# Nanobody design against alkyl hydroperoxide reductase

The target is an alkyl hydroperoxide reductase protein from Nitrososphaerota.

Target sequence: MSAVIGEKVPNFGVSEWVQGAPTNFDQEKDHIVLVEVFQVNCPGCFMHALPEAIEIYNKYKDEGVRVIGIATAFEDFDKNTLDNLKMLAETGEVVGETKSAFQMSGQLQEGNKLPYKIPFPLAIKEF

Starting nanobody, numbered sequentially along the chain: QVQLVESGGGLVQPGGSLRLSCAASGFTVGDNAMSWVRQAPGEGFEWVSSIFPGNLTFDGDSAKGRFTTSRDDAKNTLYLQMSNLQPEDTGVYYCATIEGWGRGHPYTSWGQGTQVTVSS

Co-folded model of the target and the binder:
């Protein structure tokens, strides 16, 4: 019964996992964990931050490094939603300015999908 | 001002190779997502590949196993090495980048394209 203070800390402050098995700090205690916080409606997240996290995941996953993605909302609340995160995880489909950025650069796939898949677990931030 | 200039296209026989270059100015290639896109005569644009900061690359189905995307930060240039070219690879090849997402309205820049023709 050691982790009484900050009881949310064991679950990474998330309310639902949409991709991958649910996890927590106790299950990951012997690993370095990279937590990538992003918004679904965020071009820079998908053009820079998430690709960087994917590279780290691919390079270090067999060396005890874990990567998880946590979707949050601090703006564009009509687009930064659980439903849109589920759609991203299930089909690769993107919305809003994220979709526009990939479309304008010729990268958007049929069905409004990303040109890449996110290989690590995804959850939505607890509010 | 952002400029992208493609070069290295030409006429090759089936099975041949070409290396396309995309010389960039007005931004740093290594700091931006960039893509190769092609257009066959009378067709829409087809995504060929993307490269992201950190040298992460993703290839379209037509490029897998045959094309390699890379960049040279010292020359501020993006490359597409194409091998085992076939007639269906004929088209105009463009490089593109996207910028400005931190300033409200993202915008893209595309080069004028370089023609690749694969024919006997």
């Amino acid at each position: 019964m050691s982790a009484v203070i900050g009881e949310k800390v064991p679950n990474f402050g998330v309310s639902e996992w949409v991709q991958g098995a649910p996890t927590n700090f106790d299950q990951e205690k012997d690993h370095i964990v990279l937590v990538e916080v992003f918004q679904v409606n965020c071009p820079g997240c998908f053009m820079h931050a998430l690709p960087e996290a994917i590279e780290i995941y691919n390079k270090y996953k067999d060396e005890g490094v874990r990567v998880i993605g946590i979707a949050t909302a601090f703006e564009d609340f009509d687009k930064n939603t659980l439903d849109n995160l589920k759609m991203l995880a299930e089909t690769g489909e993107v919305v809003g300015e994220t979709k526009s950025a990939f479309q304008m650069s010729g990268q958007l796939q049929e069905g409004n999908k990303l040109p890449y898949k996110i290989p690590f677990p995804l959850a939505i931030k607890e509010f | 001002q952002v400029q992208l200039v493609e070069s290295g296209g030409g006429l090759v026989q089936p099975g041949g190779s070409l290396r396309l270059s995309c010389a960039a100015s007005g931004f740093t290639v290594g700091d931006n997502a960039m893509s190769w896109v092609r257009q066959a005569p009378g067709e829409g644009f087809e995504w060929v590949s993307s490269i992201f900061p950190g040298n992460l690359t993703f290839d379209g189905d037509s490029a897998k196993g045959r094309f390699t995307t890379s960049r040279d930060d010292a020359k501020n240039t993006l490359y597409l090495q194409m091998s085992n070219l076939q007639p269906e690879d004929t088209g105009v090849y463009y490089c593109a980048t996207i910028e400005g997402w931190g300033r409200g309205h993202p915008y893209t820049s595309w080069g004028q394209g370089t023609q690749v023709t694969v024919s006997s």

Every structure and outcome here is a computed prediction, and none comes from a binding experiment.

## CDR2 and the surface around target Met47 and Pro51

Round 1 combines F52M, N55S and F58A in CDR2, giving a far poorer predicted binder than the starting design. Binder Phe52 normally lies against target Met47, Pro51, Phe102 and Tyr116, binder Phe58 also meets that tyrosine, and binder Asn55 only grazes target Glu55. The variant cannot be placed reliably on the target. Removing both aromatic rings from a hydrophobic patch is a plausible cause, though the mutations are not tested separately.

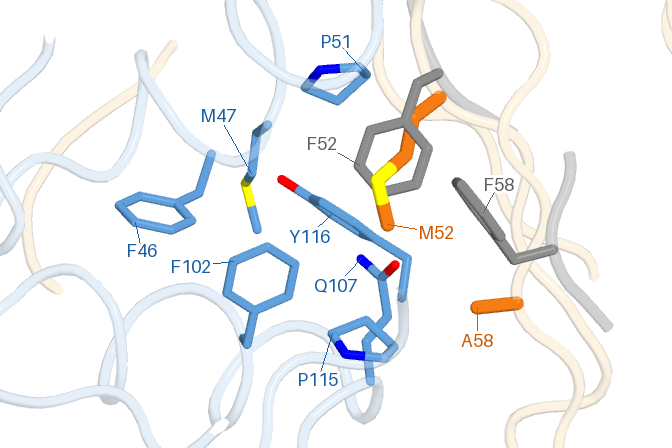
F52M and F58A near target Met47, Pro51, Phe102 and Tyr116, with old side chains in gray, new ones in orange and target residues in blue. In every panel, a dashed line is a polar contact in that particular model; only those that persist from model to model count as bonds in the text.

Round 2 tries D31N, L56K and I98M, and comes out far behind in the prediction. In the incumbent, still the starting design, Leu56 rests on target Pro51 and Ile54, while Ile98 in CDR3 meets target Met47 and Ala101. Binder Asp31 hardly reaches target His48. No dependable complex emerges for the variant. A charged lysine seems ill suited to the leucine's nonpolar partners, but the other mutations may contribute.

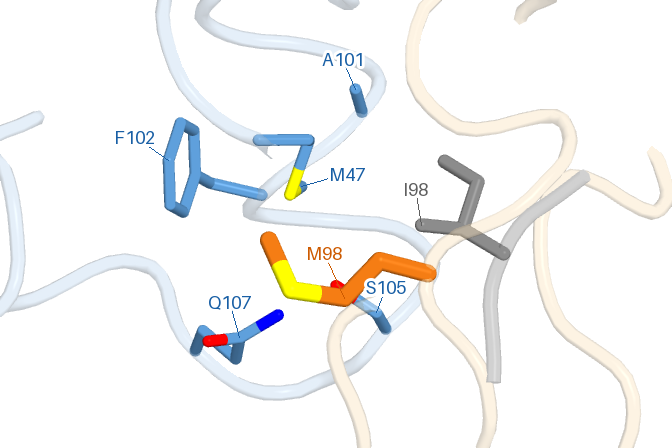
I98M, overlaid on the earlier pose, near target Met47, Ala101 and Ser105.

Round 3 makes F52Y alone, and the modelled interaction is about as strong as before. The ring keeps its contacts with target Met47, Pro51 and Tyr116. The tyrosine gains a hydrogen bond to target Gln107 but loses the contact with target Phe102, and these changes may offset each other. The incumbent keeps Phe52.

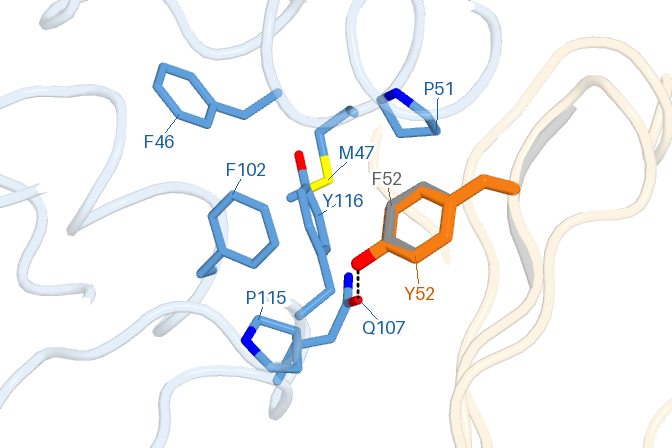
F52Y among target Met47, Pro51, Phe102, Gln107 and Tyr116.

## CDR1 and the neighbouring loops

In round 4, S35R is predicted to destabilize the complex severely. Ser35 in CDR1 forms a hydrogen bond to the backbone of target Ser105 and sits against target Gln107. With arginine, the model finds no convincing arrangement of the two proteins. A serine that reaches the target's backbone implies a close approach, which probably leaves no room for a long, charged side chain.

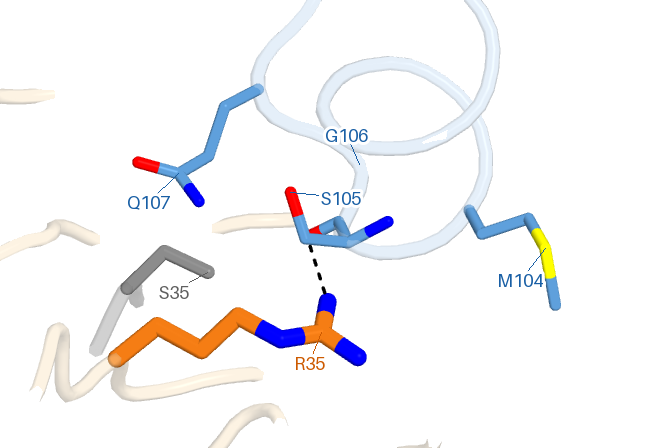
S35R beside target Ser105, Gly106 and Gln107.

Round 5 brings P53D, G54S and Y107A, a set that is far inferior by the score. Binder Pro53 leans on target His48, binder Gly54 just brushes target Glu55, and binder Tyr107 has no lasting contact with the target. The variant's placement is too uncertain to give new contacts. Replacing a proline and a glycine together could reshape the CDR2 turn, and the aspartate adds negative charge near target Glu52 and Glu55.

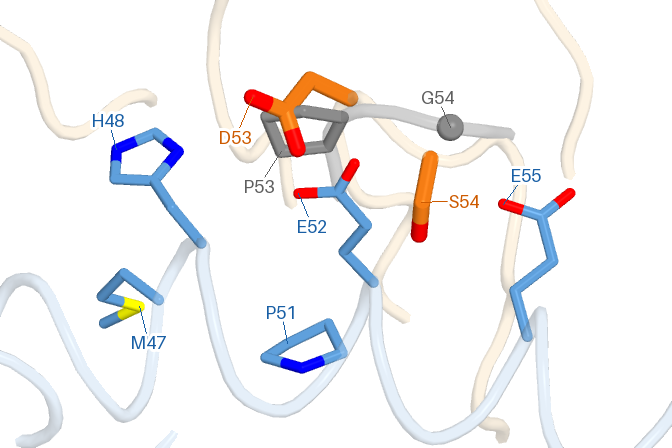
P53D and G54S near target His48, Glu52 and Glu55.

With S35L, G54N and P106I in round 6, the modelled interaction gets much weaker. Binder Gly54 and Pro106 have only marginal contact with target Glu55 and Met104, respectively, whereas binder Ser35 supplies a hydrogen bond that a leucine side chain cannot make. The variant has no trustworthy bound structure. The result fits a need for a small polar residue at position 35, as round 4 suggests, without isolating it.

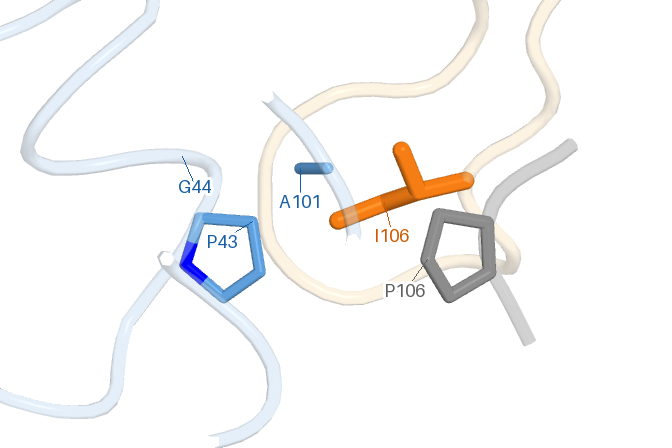
P106I, overlaid on the earlier pose, near target Pro43, Gly44 and Ala101.

## CDR3 and the surrounding contacts

Round 7 introduces G104K in CDR3 and yields a better predicted binder. The glycine scarcely reaches target Glu97. The lysine lies along that glutamate and forms a salt bridge with target Asp76, and the adjacent binder His105 also comes into contact with target Glu97. A long, positively charged side chain appears to suit this acidic patch, spanning a gap that glycine leaves open. G104K is carried forward in the new incumbent.

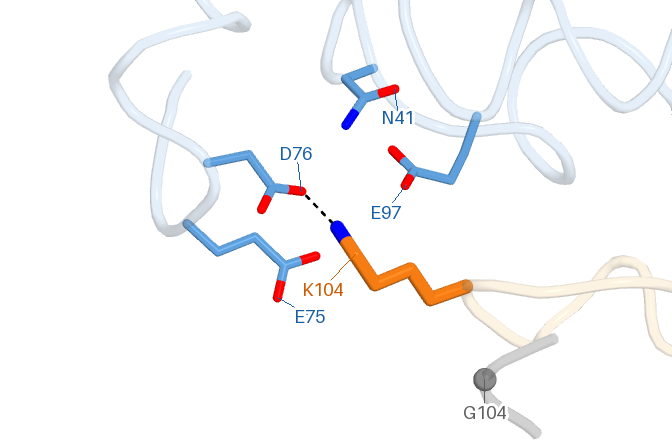
G104K near target Glu75, Asp76 and Glu97, with the old binder overlaid on the new pose.

Round 8 adds A33M, S50K and T108F to that incumbent and falls far behind it in the prediction. Each original residue is small and already touches the target: Ala33 at target Met47, Ser50 through a hydrogen bond to target Gln107, and Thr108 at target Met104 and Ser105. The variant finds no well-defined position. Crowding is a reasonable inference because all the replacements are larger, but no single one can be blamed.

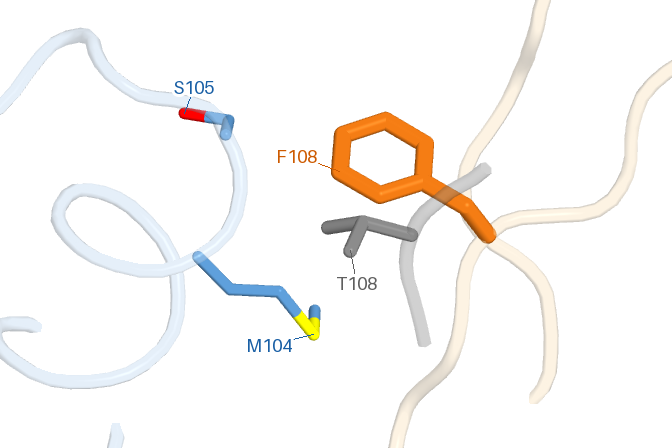
T108F beside target Met104 and Ser105.

Round 9 tests N55S, I98Q and W101Y, which together make a much poorer predicted binder. Binder Ser55 gains hydrogen bonding to target Glu55. Binder Gln98 keeps the isoleucine's contacts with target Met47, Ala101 and Ser105, and adds a hydrogen bond to the backbone of that alanine. Binder Tyr101 still meets target Gly44 and His48, but lacks the backbone hydrogen bond to the glycine that the incumbent's Trp101 makes. Binder His105 also loses target Glu97. The new hydrogen bonds may not repay the cost of removing water from polar groups and giving up the larger ring.

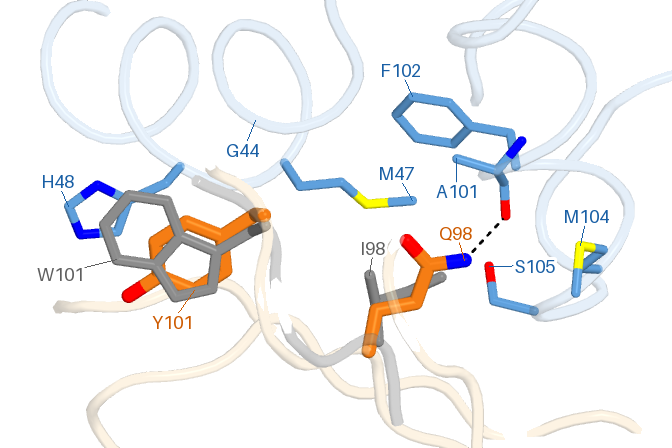
I98Q and W101Y near target Gly44, Met47, His48 and Ala101.

In round 10, N55D comes out level with the incumbent and is not kept. Aspartate, like asparagine, makes only glancing contact with target Glu55. Even a like charge carries no evident penalty, which suggests that this CDR2 side chain is largely exposed to solvent.

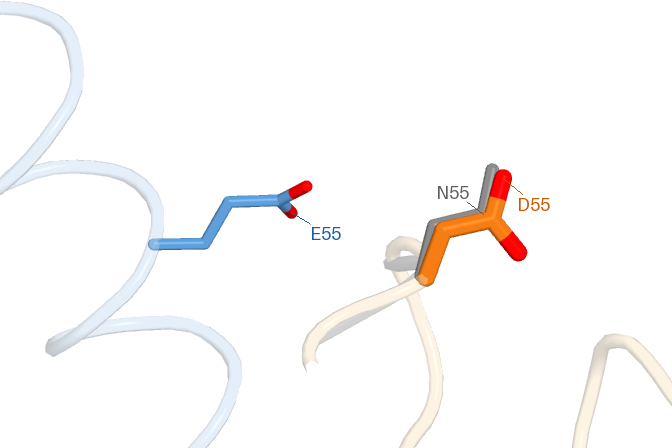
N55D beside target Glu55.

Round 11 makes W101Q, and the modelled interaction weakens sharply. Binder Trp101 lies against target Gly44 and His48, with a hydrogen bond between its backbone and that of the glycine. Glutamine holds no persistent contact with the target. Since even the backbone bond disappears, the broad indole ring probably helps seat this part of CDR3.

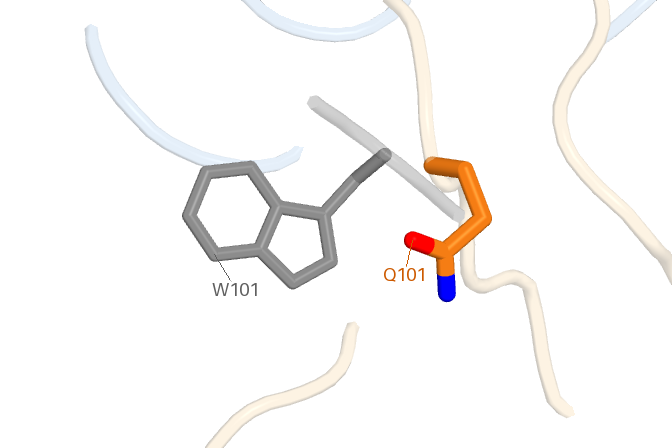
W101Q, with the old binder overlaid on the new pose and no target residue near enough to draw.

## Side chains facing the target helices

Round 12 combines P53A, L56D and A96I, which are predicted to destabilize the complex greatly. In the incumbent, Pro53 meets target His48, Leu56 covers target Pro51 and Ile54, and Ala96 only skims target Ser105. The variant has no credible binding geometry. As in round 2, a charge replaces the leucine on a nonpolar surface, which is a likely liability, though both rounds include other mutations.

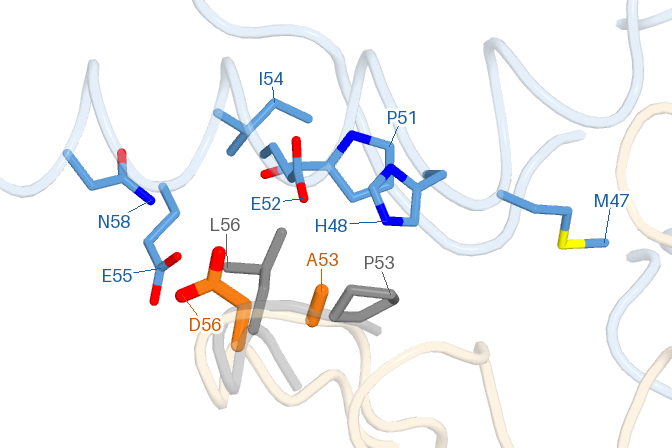
L56D and P53A, overlaid on the earlier pose, near target His48, Pro51, Ile54 and Glu55.

T108I, in round 13, is far inferior by the score. Binder Thr108 nestles against target Met104 and Ser105, and the isoleucine variant cannot be positioned with any certainty. Both side chains branch close to the backbone, but isoleucine is larger and has no hydroxyl. Either difference could matter, and both also apply to the phenylalanine in round 8.

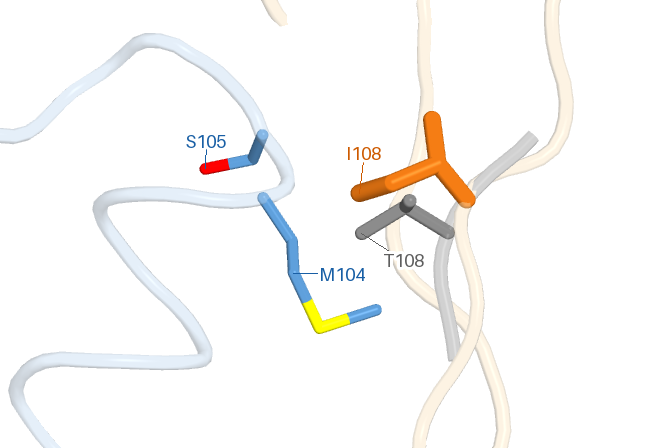
T108I next to target Met104 and Ser105.

Round 14 tries I98F and ends well behind in the prediction, by a large margin. The phenylalanine still touches target Met47 and Ala101 and now reaches target Pro43, but it gives up target Ser105. Other binder residues lose contacts too: His105 with target Glu97, Pro106 with target Pro43, and Trp110 with target Ser105. The rigid ring seems to fit only by displacing its neighbours.

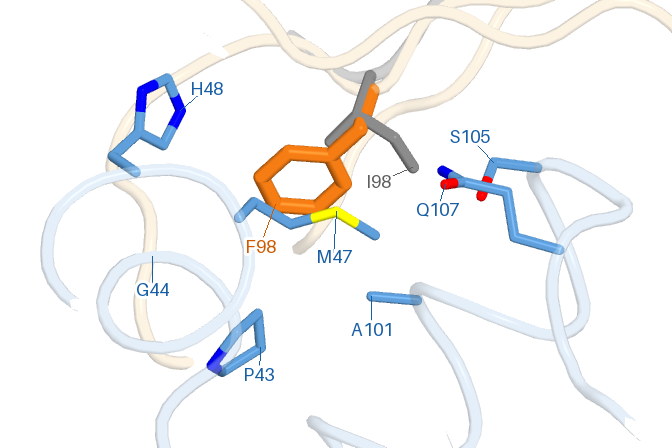
I98F among target Pro43, Met47, Ala101 and Ser105.

Round 15 makes I98V, leaving predicted binding essentially unchanged. Valine retains the contact with target Met47 but no longer reaches target Ala101 or Ser105. Together with round 14, this suggests that a compact aliphatic group against the methionine is sufficient, and that the site tolerates a little empty space better than extra bulk. The incumbent keeps Ile98.

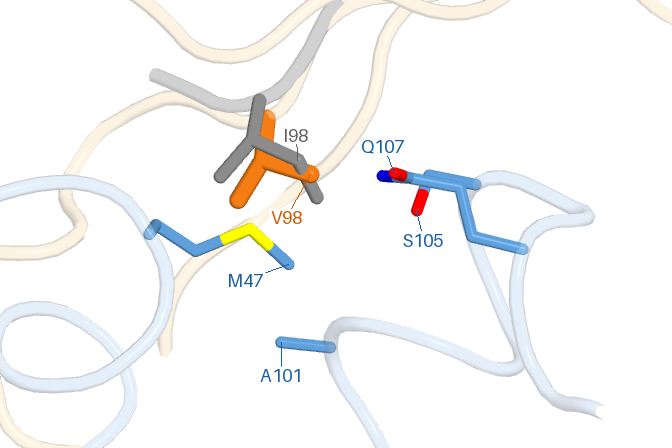
I98V near target Met47, Ala101 and Ser105.

With L56F in round 16, the nanobody is a far poorer predicted binder. Binder Leu56 fits against target Pro51 and Ile54, while the phenylalanine variant gives no reliable complex to inspect. Hydrophobicity alone is apparently not enough here, as a larger, flat ring may not match the helix surface the way a branched leucine does.

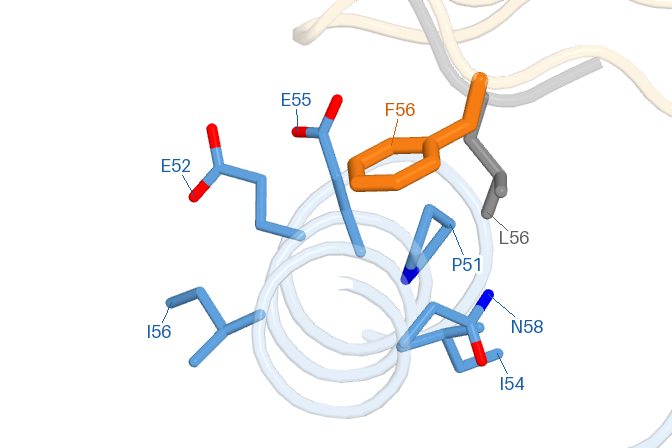
L56F, overlaid on the earlier pose, near target Pro51, Ile54 and Glu55.

## The CDR2 turn and the CDR3 tip

Round 17 combines G54L, R103S and H105I, and the modelled interaction gets stronger. Where the glycine hardly meets target Glu55, binder Leu54 lies against both target Glu52 and Glu55, and binder Pro53 gains contact with target Glu52. In CDR3, neither arginine nor serine at position 103 engages the target consistently, and Ile105 loses the histidine's contact with target Glu97. The new contacts cluster around the leucine, which may cover the nonpolar stems of the glutamates, but no variant separates its effect from the others. All three mutations enter the incumbent.

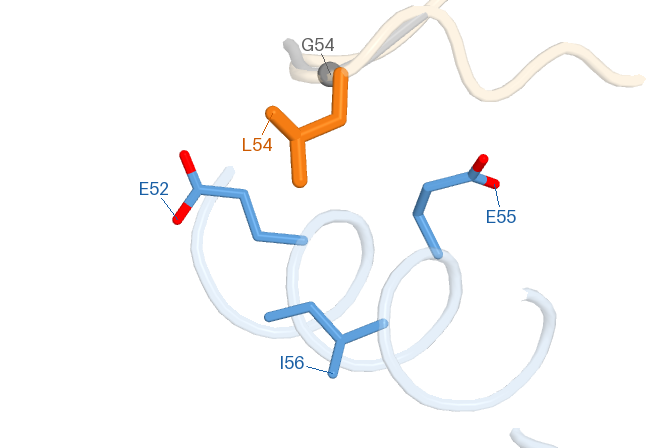
G54L beside target Glu52, Glu55 and Ile56.

Round 18 applies F52Y to this incumbent, and the two are about equal by the score. As in round 3, tyrosine keeps target Met47, Pro51 and Tyr116 while exchanging the contact with target Phe102 for a hydrogen bond to target Gln107. The exchange again appears neutral, and binder Phe52 stays.

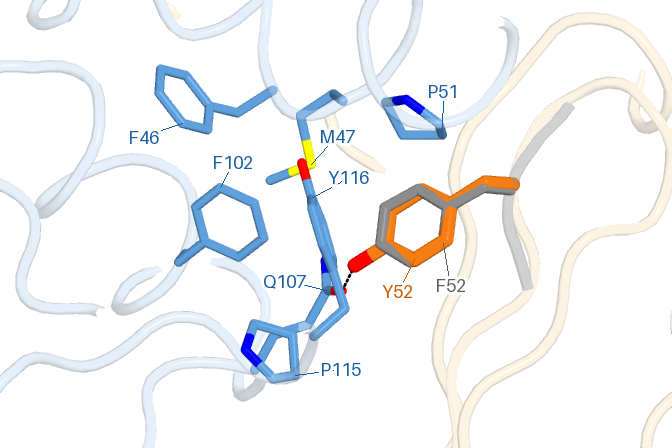
F52Y near target Met47, Pro51, Phe102, Gln107 and Tyr116.

## The interface as a whole

The best design overall carries G54L, R103S, G104K and H105I. It is a better predicted binder than the starting nanobody, and its interface is modelled with confidence.

Final sequence: QVQLVESGGGLVQPGGSLRLSCAASGFTVGDNAMSWVRQAPGEGFEWVSSIFPLNLTFDGDSAKGRFTTSRDDAKNTLYLQMSNLQPEDTGVYYCATIEGWGSKIPYTSWGQGTQVTVSS

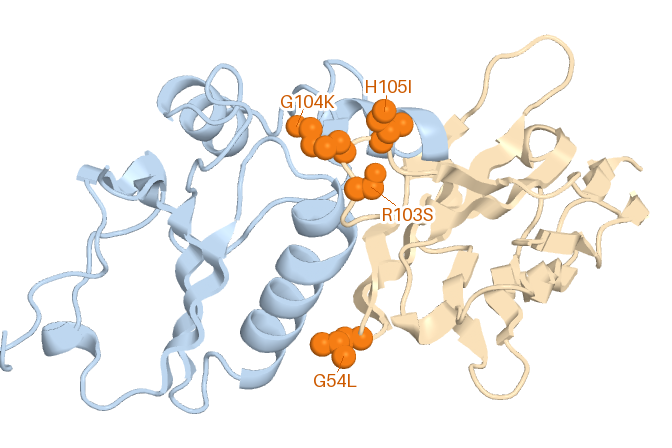
The whole final complex, with the target in pale blue, the binder in pale orange and side chains that differ from the start as orange spheres.

The predictions favor a closely fitted hydrophobic centre over target Met47, Pro51 and Tyr116. On the binder, this means phenylalanine or tyrosine at 52, leucine at 56, and isoleucine or valine at 98, with tryptophan at 101 facing target Gly44 and His48. Binder Phe58 and the framework residues Val37, Trp47 and Trp110 extend the contact surface, though their individual contributions are untested.

Where the nanobody approaches target Met104 through Gln107, the predictions favor small polar side chains, namely Ser35, Thr108 and, on weaker evidence, Ser50. At the acidic edges they favor longer reach. Lysine at binder position 104 pairs with target Asp76, and leucine at 54, supported only alongside R103S and H105I, lies against target Glu52 and Glu55. Binder position 55 accepts either asparagine or aspartate.

The mutations to avoid, by these predictions, are added bulk at binder positions 35 and 108, phenylalanine at 56 or 98, and loss of the tryptophan at 101. Charges at 56 and removal of the CDR2 aromatic rings also look unfavorable, although that evidence comes only from combined mutations.